# Side-chain substitutions in a minibinder against a HicB family protein

The target is a predicted nuclease of the RNase H fold, HicB family, from Bacillales.

Target sequence: MVSGYRSGIEGGVKTGMKKELAHYVSLPYTLLVHSIKDESGEYFVGCVLELDGCMSDGDTLEEAYENTQEAMEGYLEVKLAYGDPIPRPIKEKDMLNGNANIYLPETLQQRLTVEAKKEGVSLNQYILRKLSE

Starting binder sequence: MIQYVIKFAEEAIKRLVDEGEPVYKKLSDDITLKATIVQADPENNNYMVLVQIKDKDKPRPQRFYLPMRYPQ

Every statement about binding rests on a predicted interface score, and the structures too are computed rather than measured.

## 1. Ile6Gln/Arg60Ala

Ile6, in the binder's first helix, rests against target Gly74 and Val78. Binder loop residue Arg60 hydrogen-bonds to target Ser40, lies against Tyr43 and forms a salt bridge with Asp59. With both replaced, the variant scores below the starting sequence, which remains the working design. No reliable pose emerges, and lost nonpolar packing, lost charge pairing or both could be responsible.

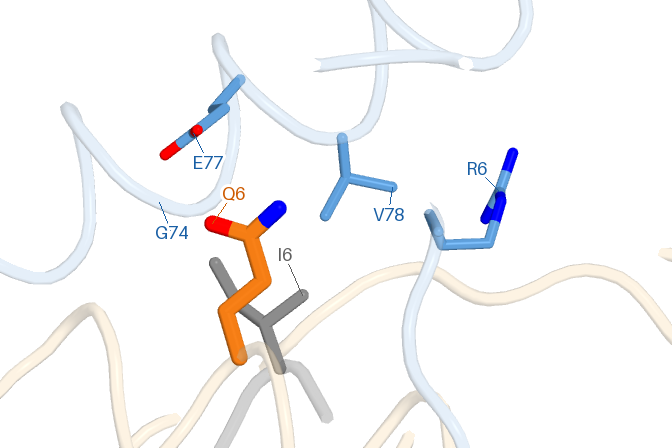
Ile6Gln near target Gly74, Glu77 and Val78, with the old side chain gray, the new one orange and target residues blue. The close-ups each come from a single predicted structure, whose polar contacts are dashed; only those that persist from model to model count as bonds in the text.

## 2. Arg60Ile

Here only binder Arg60 changes, its contacts with target Ser40, Tyr43 and Asp59 now falling to a branched hydrocarbon. Computed binding goes down. The binder's placement is uncertain, but an isoleucine side chain can supply neither a hydrogen bond nor a salt bridge, which probably explains the decline.

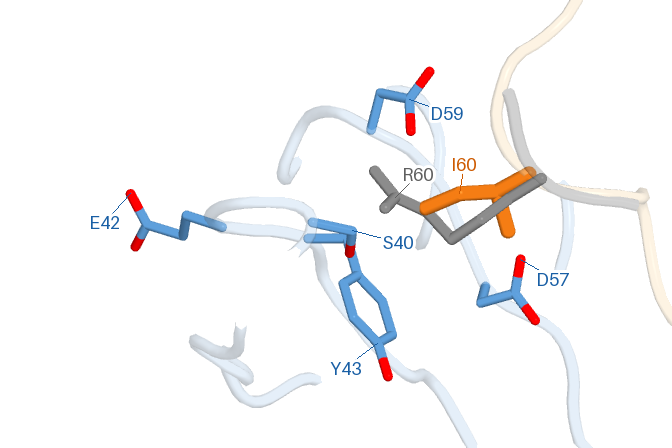
Arg60Ile, superimposed on the earlier pose, beside target Ser40, Tyr43 and Asp59.

## 3. Gln62Asn

Gln62, on the binder's fourth strand, hydrogen-bonds to target Asn67, and asparagine offers the same amide one methylene shorter. The score is essentially unchanged, and the working design keeps glutamine. Asn62 only grazes Asn67, suggesting that the original hydrogen bond contributes little.

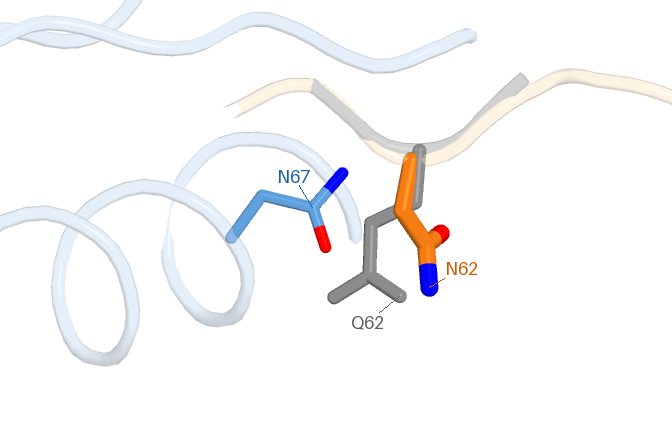
Gln62Asn beside target Asn67, with the old binder superimposed on the new pose.

## 4. Gln3Asn

The same shortening is applied to Gln3 in the binder's first helix, a hydrogen-bond partner of target Glu77. Computed binding holds roughly level, and the substitution is not adopted. Asn3 scarcely reaches Glu77, and binder Met68 loses its packing against target Tyr82. Neither contact appears decisive in this background.

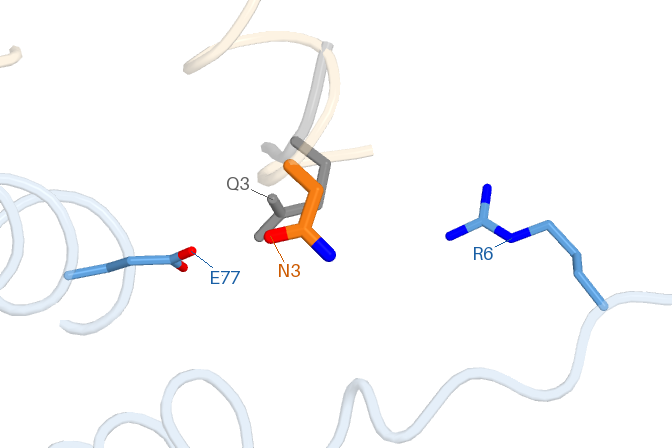
Gln3Asn with target Arg6 and Glu77.

## 5. Ile6Lys/Leu66Gly

Binder Ile6 sits against target Gly74 and Val78, while Leu66, on the fourth strand, lightly brushes those residues and Tyr75. The variant is a poorer predicted binder than the working design. It has no dependable pose. Lysine may bring an unwelcome charge to a nonpolar patch, and glycine may loosen the strand, but the effects cannot be separated.

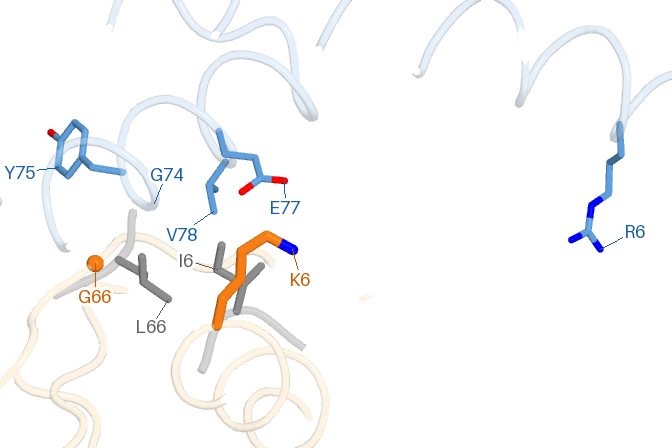
Ile6Lys/Leu66Gly near target Gly74, Tyr75 and Val78.

## 6. Arg60Leu

Leucine, which branches farther from the backbone than isoleucine, replaces the binder arginine that engages target Ser40, Tyr43 and Asp59. The result is inferior to the working design by the score, and its binding geometry is unresolved. Similar outcomes with two hydrocarbon shapes point to a need for arginine's charge, reach or hydrogen bonding.

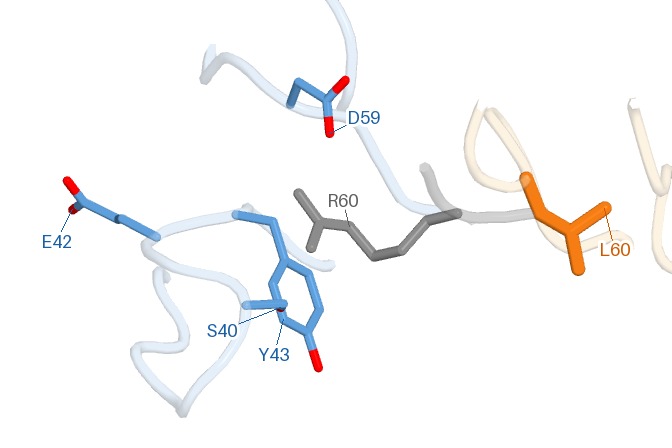
Arg60Leu, overlaid on the earlier pose, with target Ser40, Tyr43 and Asp59.

## 7. Arg63Gln/Arg69Glu

On the binder's fourth strand, Arg63 pairs with target Asp57 and hydrogen-bonds through its backbone to Ser56. Binder Arg69, in the following loop, pairs with target Asp84 and meets Tyr82 through packing and a backbone hydrogen bond. Computed binding goes down sharply. No trustworthy pose is available, although a glutamate near Asp84 would be expected to repel it; the share due to Gln63 is unknown.

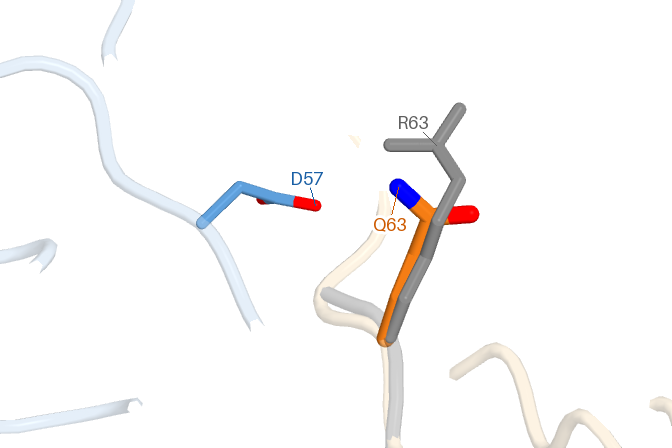
Arg63Gln, superimposed on the earlier pose, next to target Asp57.

## 8. Arg60Thr/Pro67Val

Pro67, on the binder's fourth strand, nestles among target Tyr75, Val78 and Lys79. It changes together with binder Arg60, the partner of target Ser40, Tyr43 and Asp59. This variant scores far below the working design and cannot be placed with confidence. Threonine cannot keep the salt bridge, and valine may fit the target helix less well than proline's compact ring, though neither substitution is tested alone.

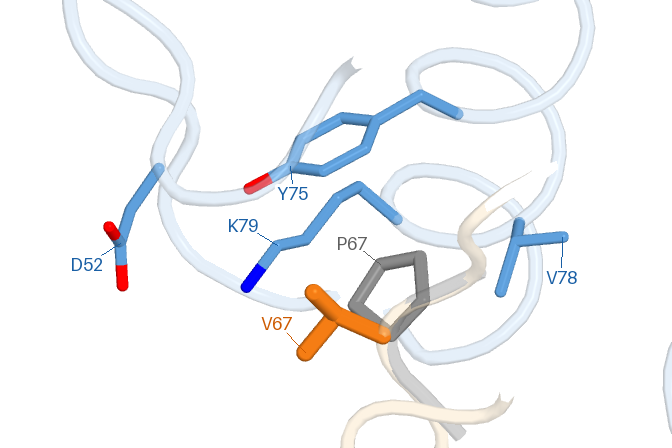
Pro67Val, overlaid on the earlier pose, among target Tyr75, Val78 and Lys79.

## 9. Glu10Phe

Glu10, in the binder's first helix, lies against target Arg6 and is exchanged for an aromatic residue. The modelled interface improves greatly, and this variant becomes the working design. Phe10 contacts target Tyr5, Val78 and Tyr82. Its ring probably buries an aromatic and aliphatic surface that a carboxylate suits poorly, extending the patch already covered by binder Ile6 and Met68.

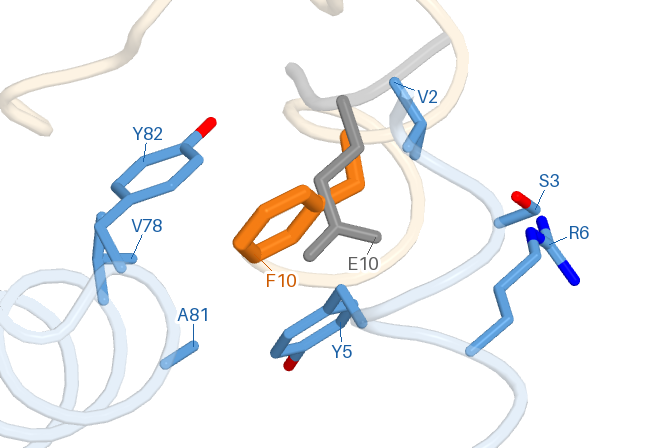
Glu10Phe with target Tyr5, Arg6, Val78 and Tyr82.

## 10. Phe64Ile/Tyr70Lys

Binder Phe64, on the fourth strand, covers target Glu70 and Ala71, whereas the binder's loop residue Tyr70 has no persistent target contact. Against the new working design, the modelled interface deteriorates. Ile64 retains only Ala71, and Lys70 also finds no steady partner. The smaller footprint at position 64 need not be the cause, since the loop substitution could act indirectly.

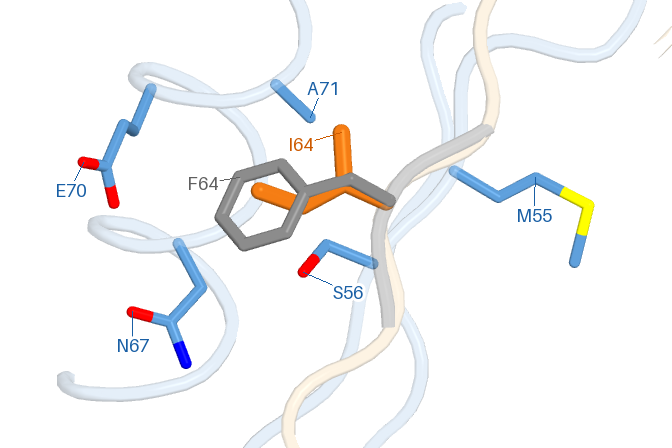
Phe64Ile near target Met55, Glu70 and Ala71.

## 11. Met48His/Met68Tyr

Met48, on the binder's third strand, skims target Asp52 and Gly53, and Met68, on its fourth, leans on target Val78 and Tyr82. Replacing both with rings gives a poorer predicted binder. His48 meets Asp52, and Tyr68 keeps the methionine's partners. New contacts appear elsewhere, including a backbone hydrogen bond between binder Tyr65 and target Met55, but binder Arg60 loses its bond to target Ser40. The stiffer side chains may shift the binder unfavorably.

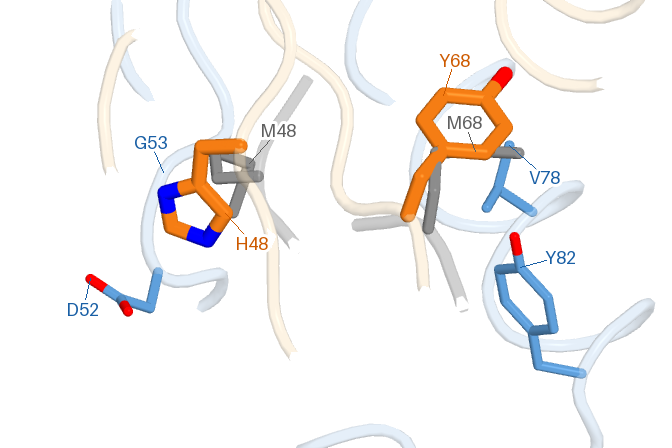
Met48His/Met68Tyr with target Asp52, Gly53, Val78 and Tyr82.

## 12. Met68Ile/Arg69Ser

These neighboring binder residues together cover target Val78 and Tyr82, with Arg69 also forming the salt bridge to Asp84. The variant is markedly inferior by the score, and prediction yields no settled pose. Serine's lack of positive charge is a plausible cause, although branching at position 68 may also contribute.

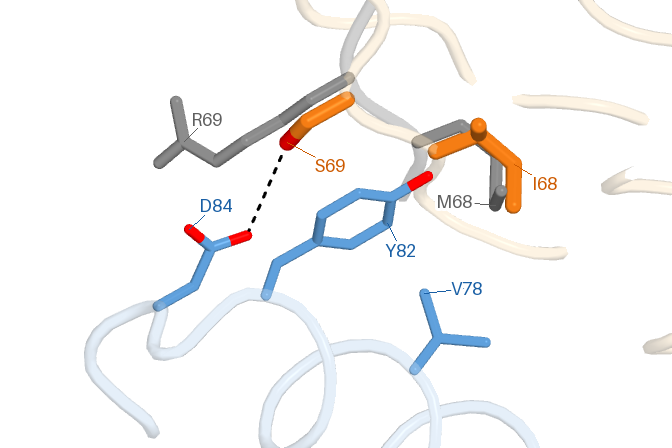
Met68Ile/Arg69Ser beside target Val78, Tyr82 and Asp84.

## 13. Met48Tyr

Binder Met48, in glancing contact with target Asp52 and Gly53, now changes alone. Computed binding goes down. Yet Tyr48 lies against both residues and hydrogen-bonds to the backbone and side chain of Asp52. The contacts do not explain the result, and they show that added interactions need not raise the score.

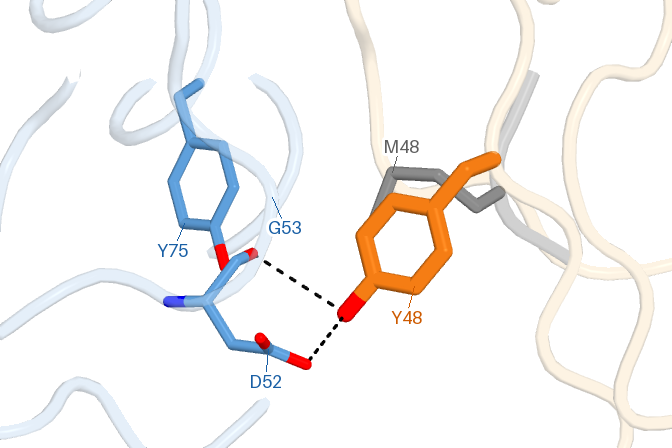
Met48Tyr near target Asp52, Gly53 and Tyr75.

## 14. Gln3Arg/Met68Leu

Binder Gln3 hydrogen-bonds to target Glu77, and binder Met68 rests on target Val78 and Tyr82. The double substitution scores below the working design. Arg3 makes no lasting contact despite the nearby acid, while Leu68 keeps both partners. Leucine may fit less closely than flexible methionine, but the arginine could equally be responsible.

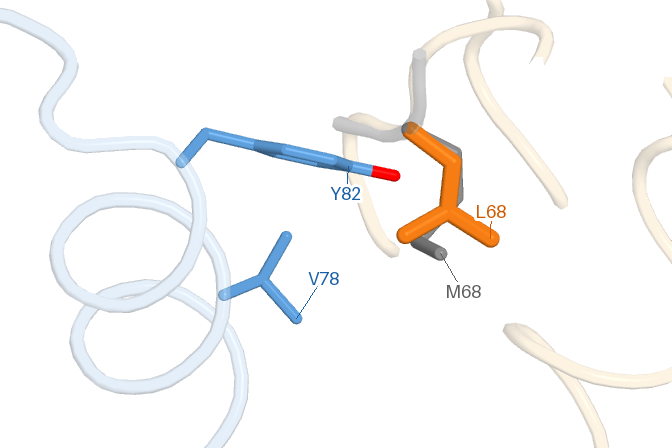
Met68Leu against target Val78 and Tyr82.

## 15. Phe64Val/Arg69Lys

Valine replaces the binder ring lying over target Glu70 and Ala71, and lysine replaces the arginine that engages target Tyr82 and Asp84. The variant is superior by the score, and both substitutions join Phe10 in the working design. Lys69 preserves the salt bridge to Asp84, along with the packing and backbone hydrogen bond to Tyr82. Val64 only brushes target Met55, Ser56 and Ala71, and binder Gln62 loses its bond to target Asn67. A large ring at position 64 thus seems dispensable, but the contacts neither explain the gain nor assign it to one substitution.

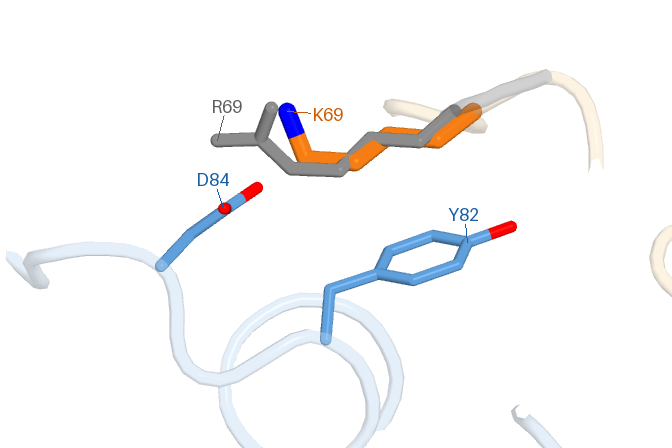
Arg69Lys with target Tyr82 and Asp84.

## 16. Lys69Val

Binder Lys69, which lies along target Tyr82 and pairs with Asp84, becomes short and nonpolar. The modelled interface deteriorates severely. Val69 keeps the backbone hydrogen bond and packing with Tyr82, and binder Val64 settles against target Ala71, but the salt bridge is gone. This single substitution strongly suggests that charge pairing matters here, consistent with the earlier glutamate and serine variants.

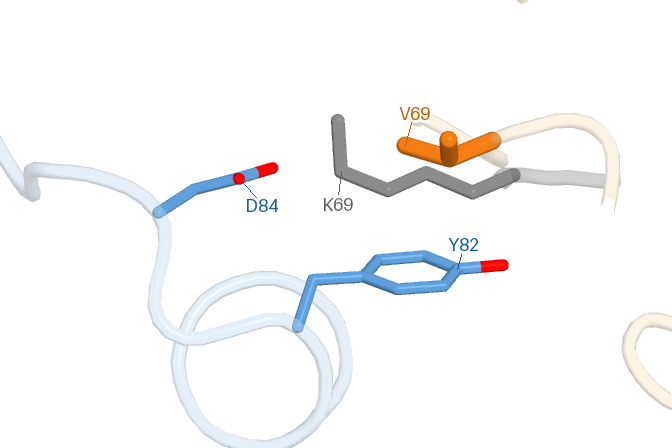
Lys69Val beside target Tyr82 and Asp84.

## 17. Tyr70Lys

Binder Tyr70, which has no stable partner on the target, is now replaced on its own. The variant is a much poorer predicted binder. Lys70 makes no steady contact either, so the interface contacts offer no explanation. Tyrosine may support the binder's fold or the loop presenting Lys69, and its loss may also have contributed to the decline in variant 10.

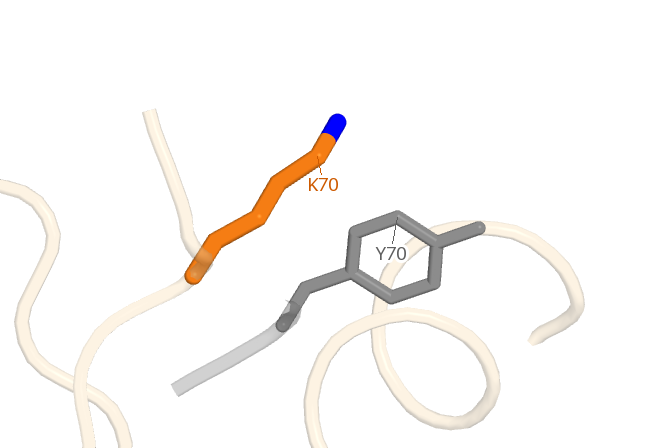
Tyr70Lys, with no target residue close enough to be drawn.

## 18. Arg63Ser

Binder Arg63 forms a salt bridge with target Asp57 and a backbone hydrogen bond with Ser56. With serine in its place, computed binding goes up, and the substitution is kept. Ser63 maintains the bond to Ser56 and hydrogen-bonds to Asp57 through both backbone and side chain. A small polar residue may let the binder and target strands pair more closely, outweighing the lost salt bridge.

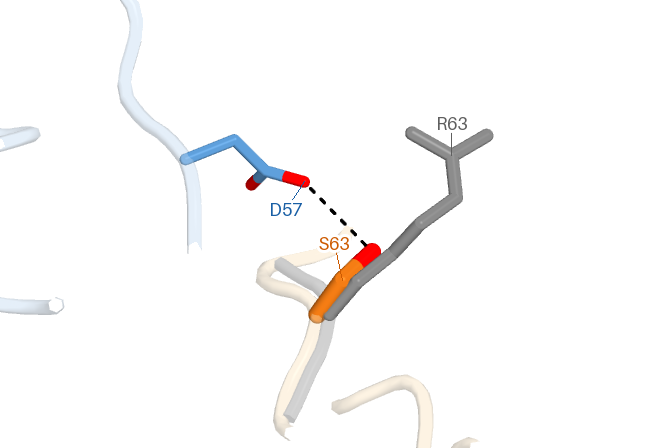
Arg63Ser next to target Asp57.

## The final design and what the predictions favor

The best design overall is Glu10Phe/Arg63Ser/Phe64Val/Arg69Lys, which scores far above the start and has a confidently predicted interface.

Final binder sequence: MIQYVIKFAFEAIKRLVDEGEPVYKKLSDDITLKATIVQADPENNNYMVLVQIKDKDKPRPQSVYLPMKYPQ

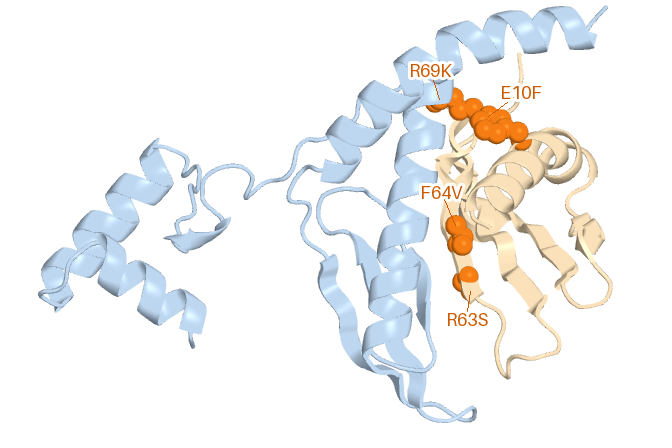
The final complex, with the target pale blue, the binder pale orange and side chains that differ from the start as orange spheres.

The predictions favor nonpolar coverage of the target helix running from Glu70 to Tyr82. Binder Ile2, Ile6 and Phe10 approach it from the first helix, and Val64, Leu66, Pro67 and Met68 from the fourth strand. An aromatic ring at position 10 gives the clearest gain, whereas valine suffices at 64. Along the target strand, binder Tyr65 covers Met55, and a small hydrogen-bonding residue at binder position 63 suits target Ser56 and Asp57.

Positive charges are favored on either side of this core: arginine at binder position 60 for target Asp59, and lysine or arginine at 69 for target Asp84. The side-chain hydrogen bonds at binder positions 3 and 62 appear optional. The predictions disfavor removing either flanking charge, placing tyrosine at binder position 48, or exchanging binder Tyr70 for lysine. Polar residues at 6, glycine at 66 and replacements of Pro67 or Met68 also warrant caution, although that evidence comes only from paired substitutions.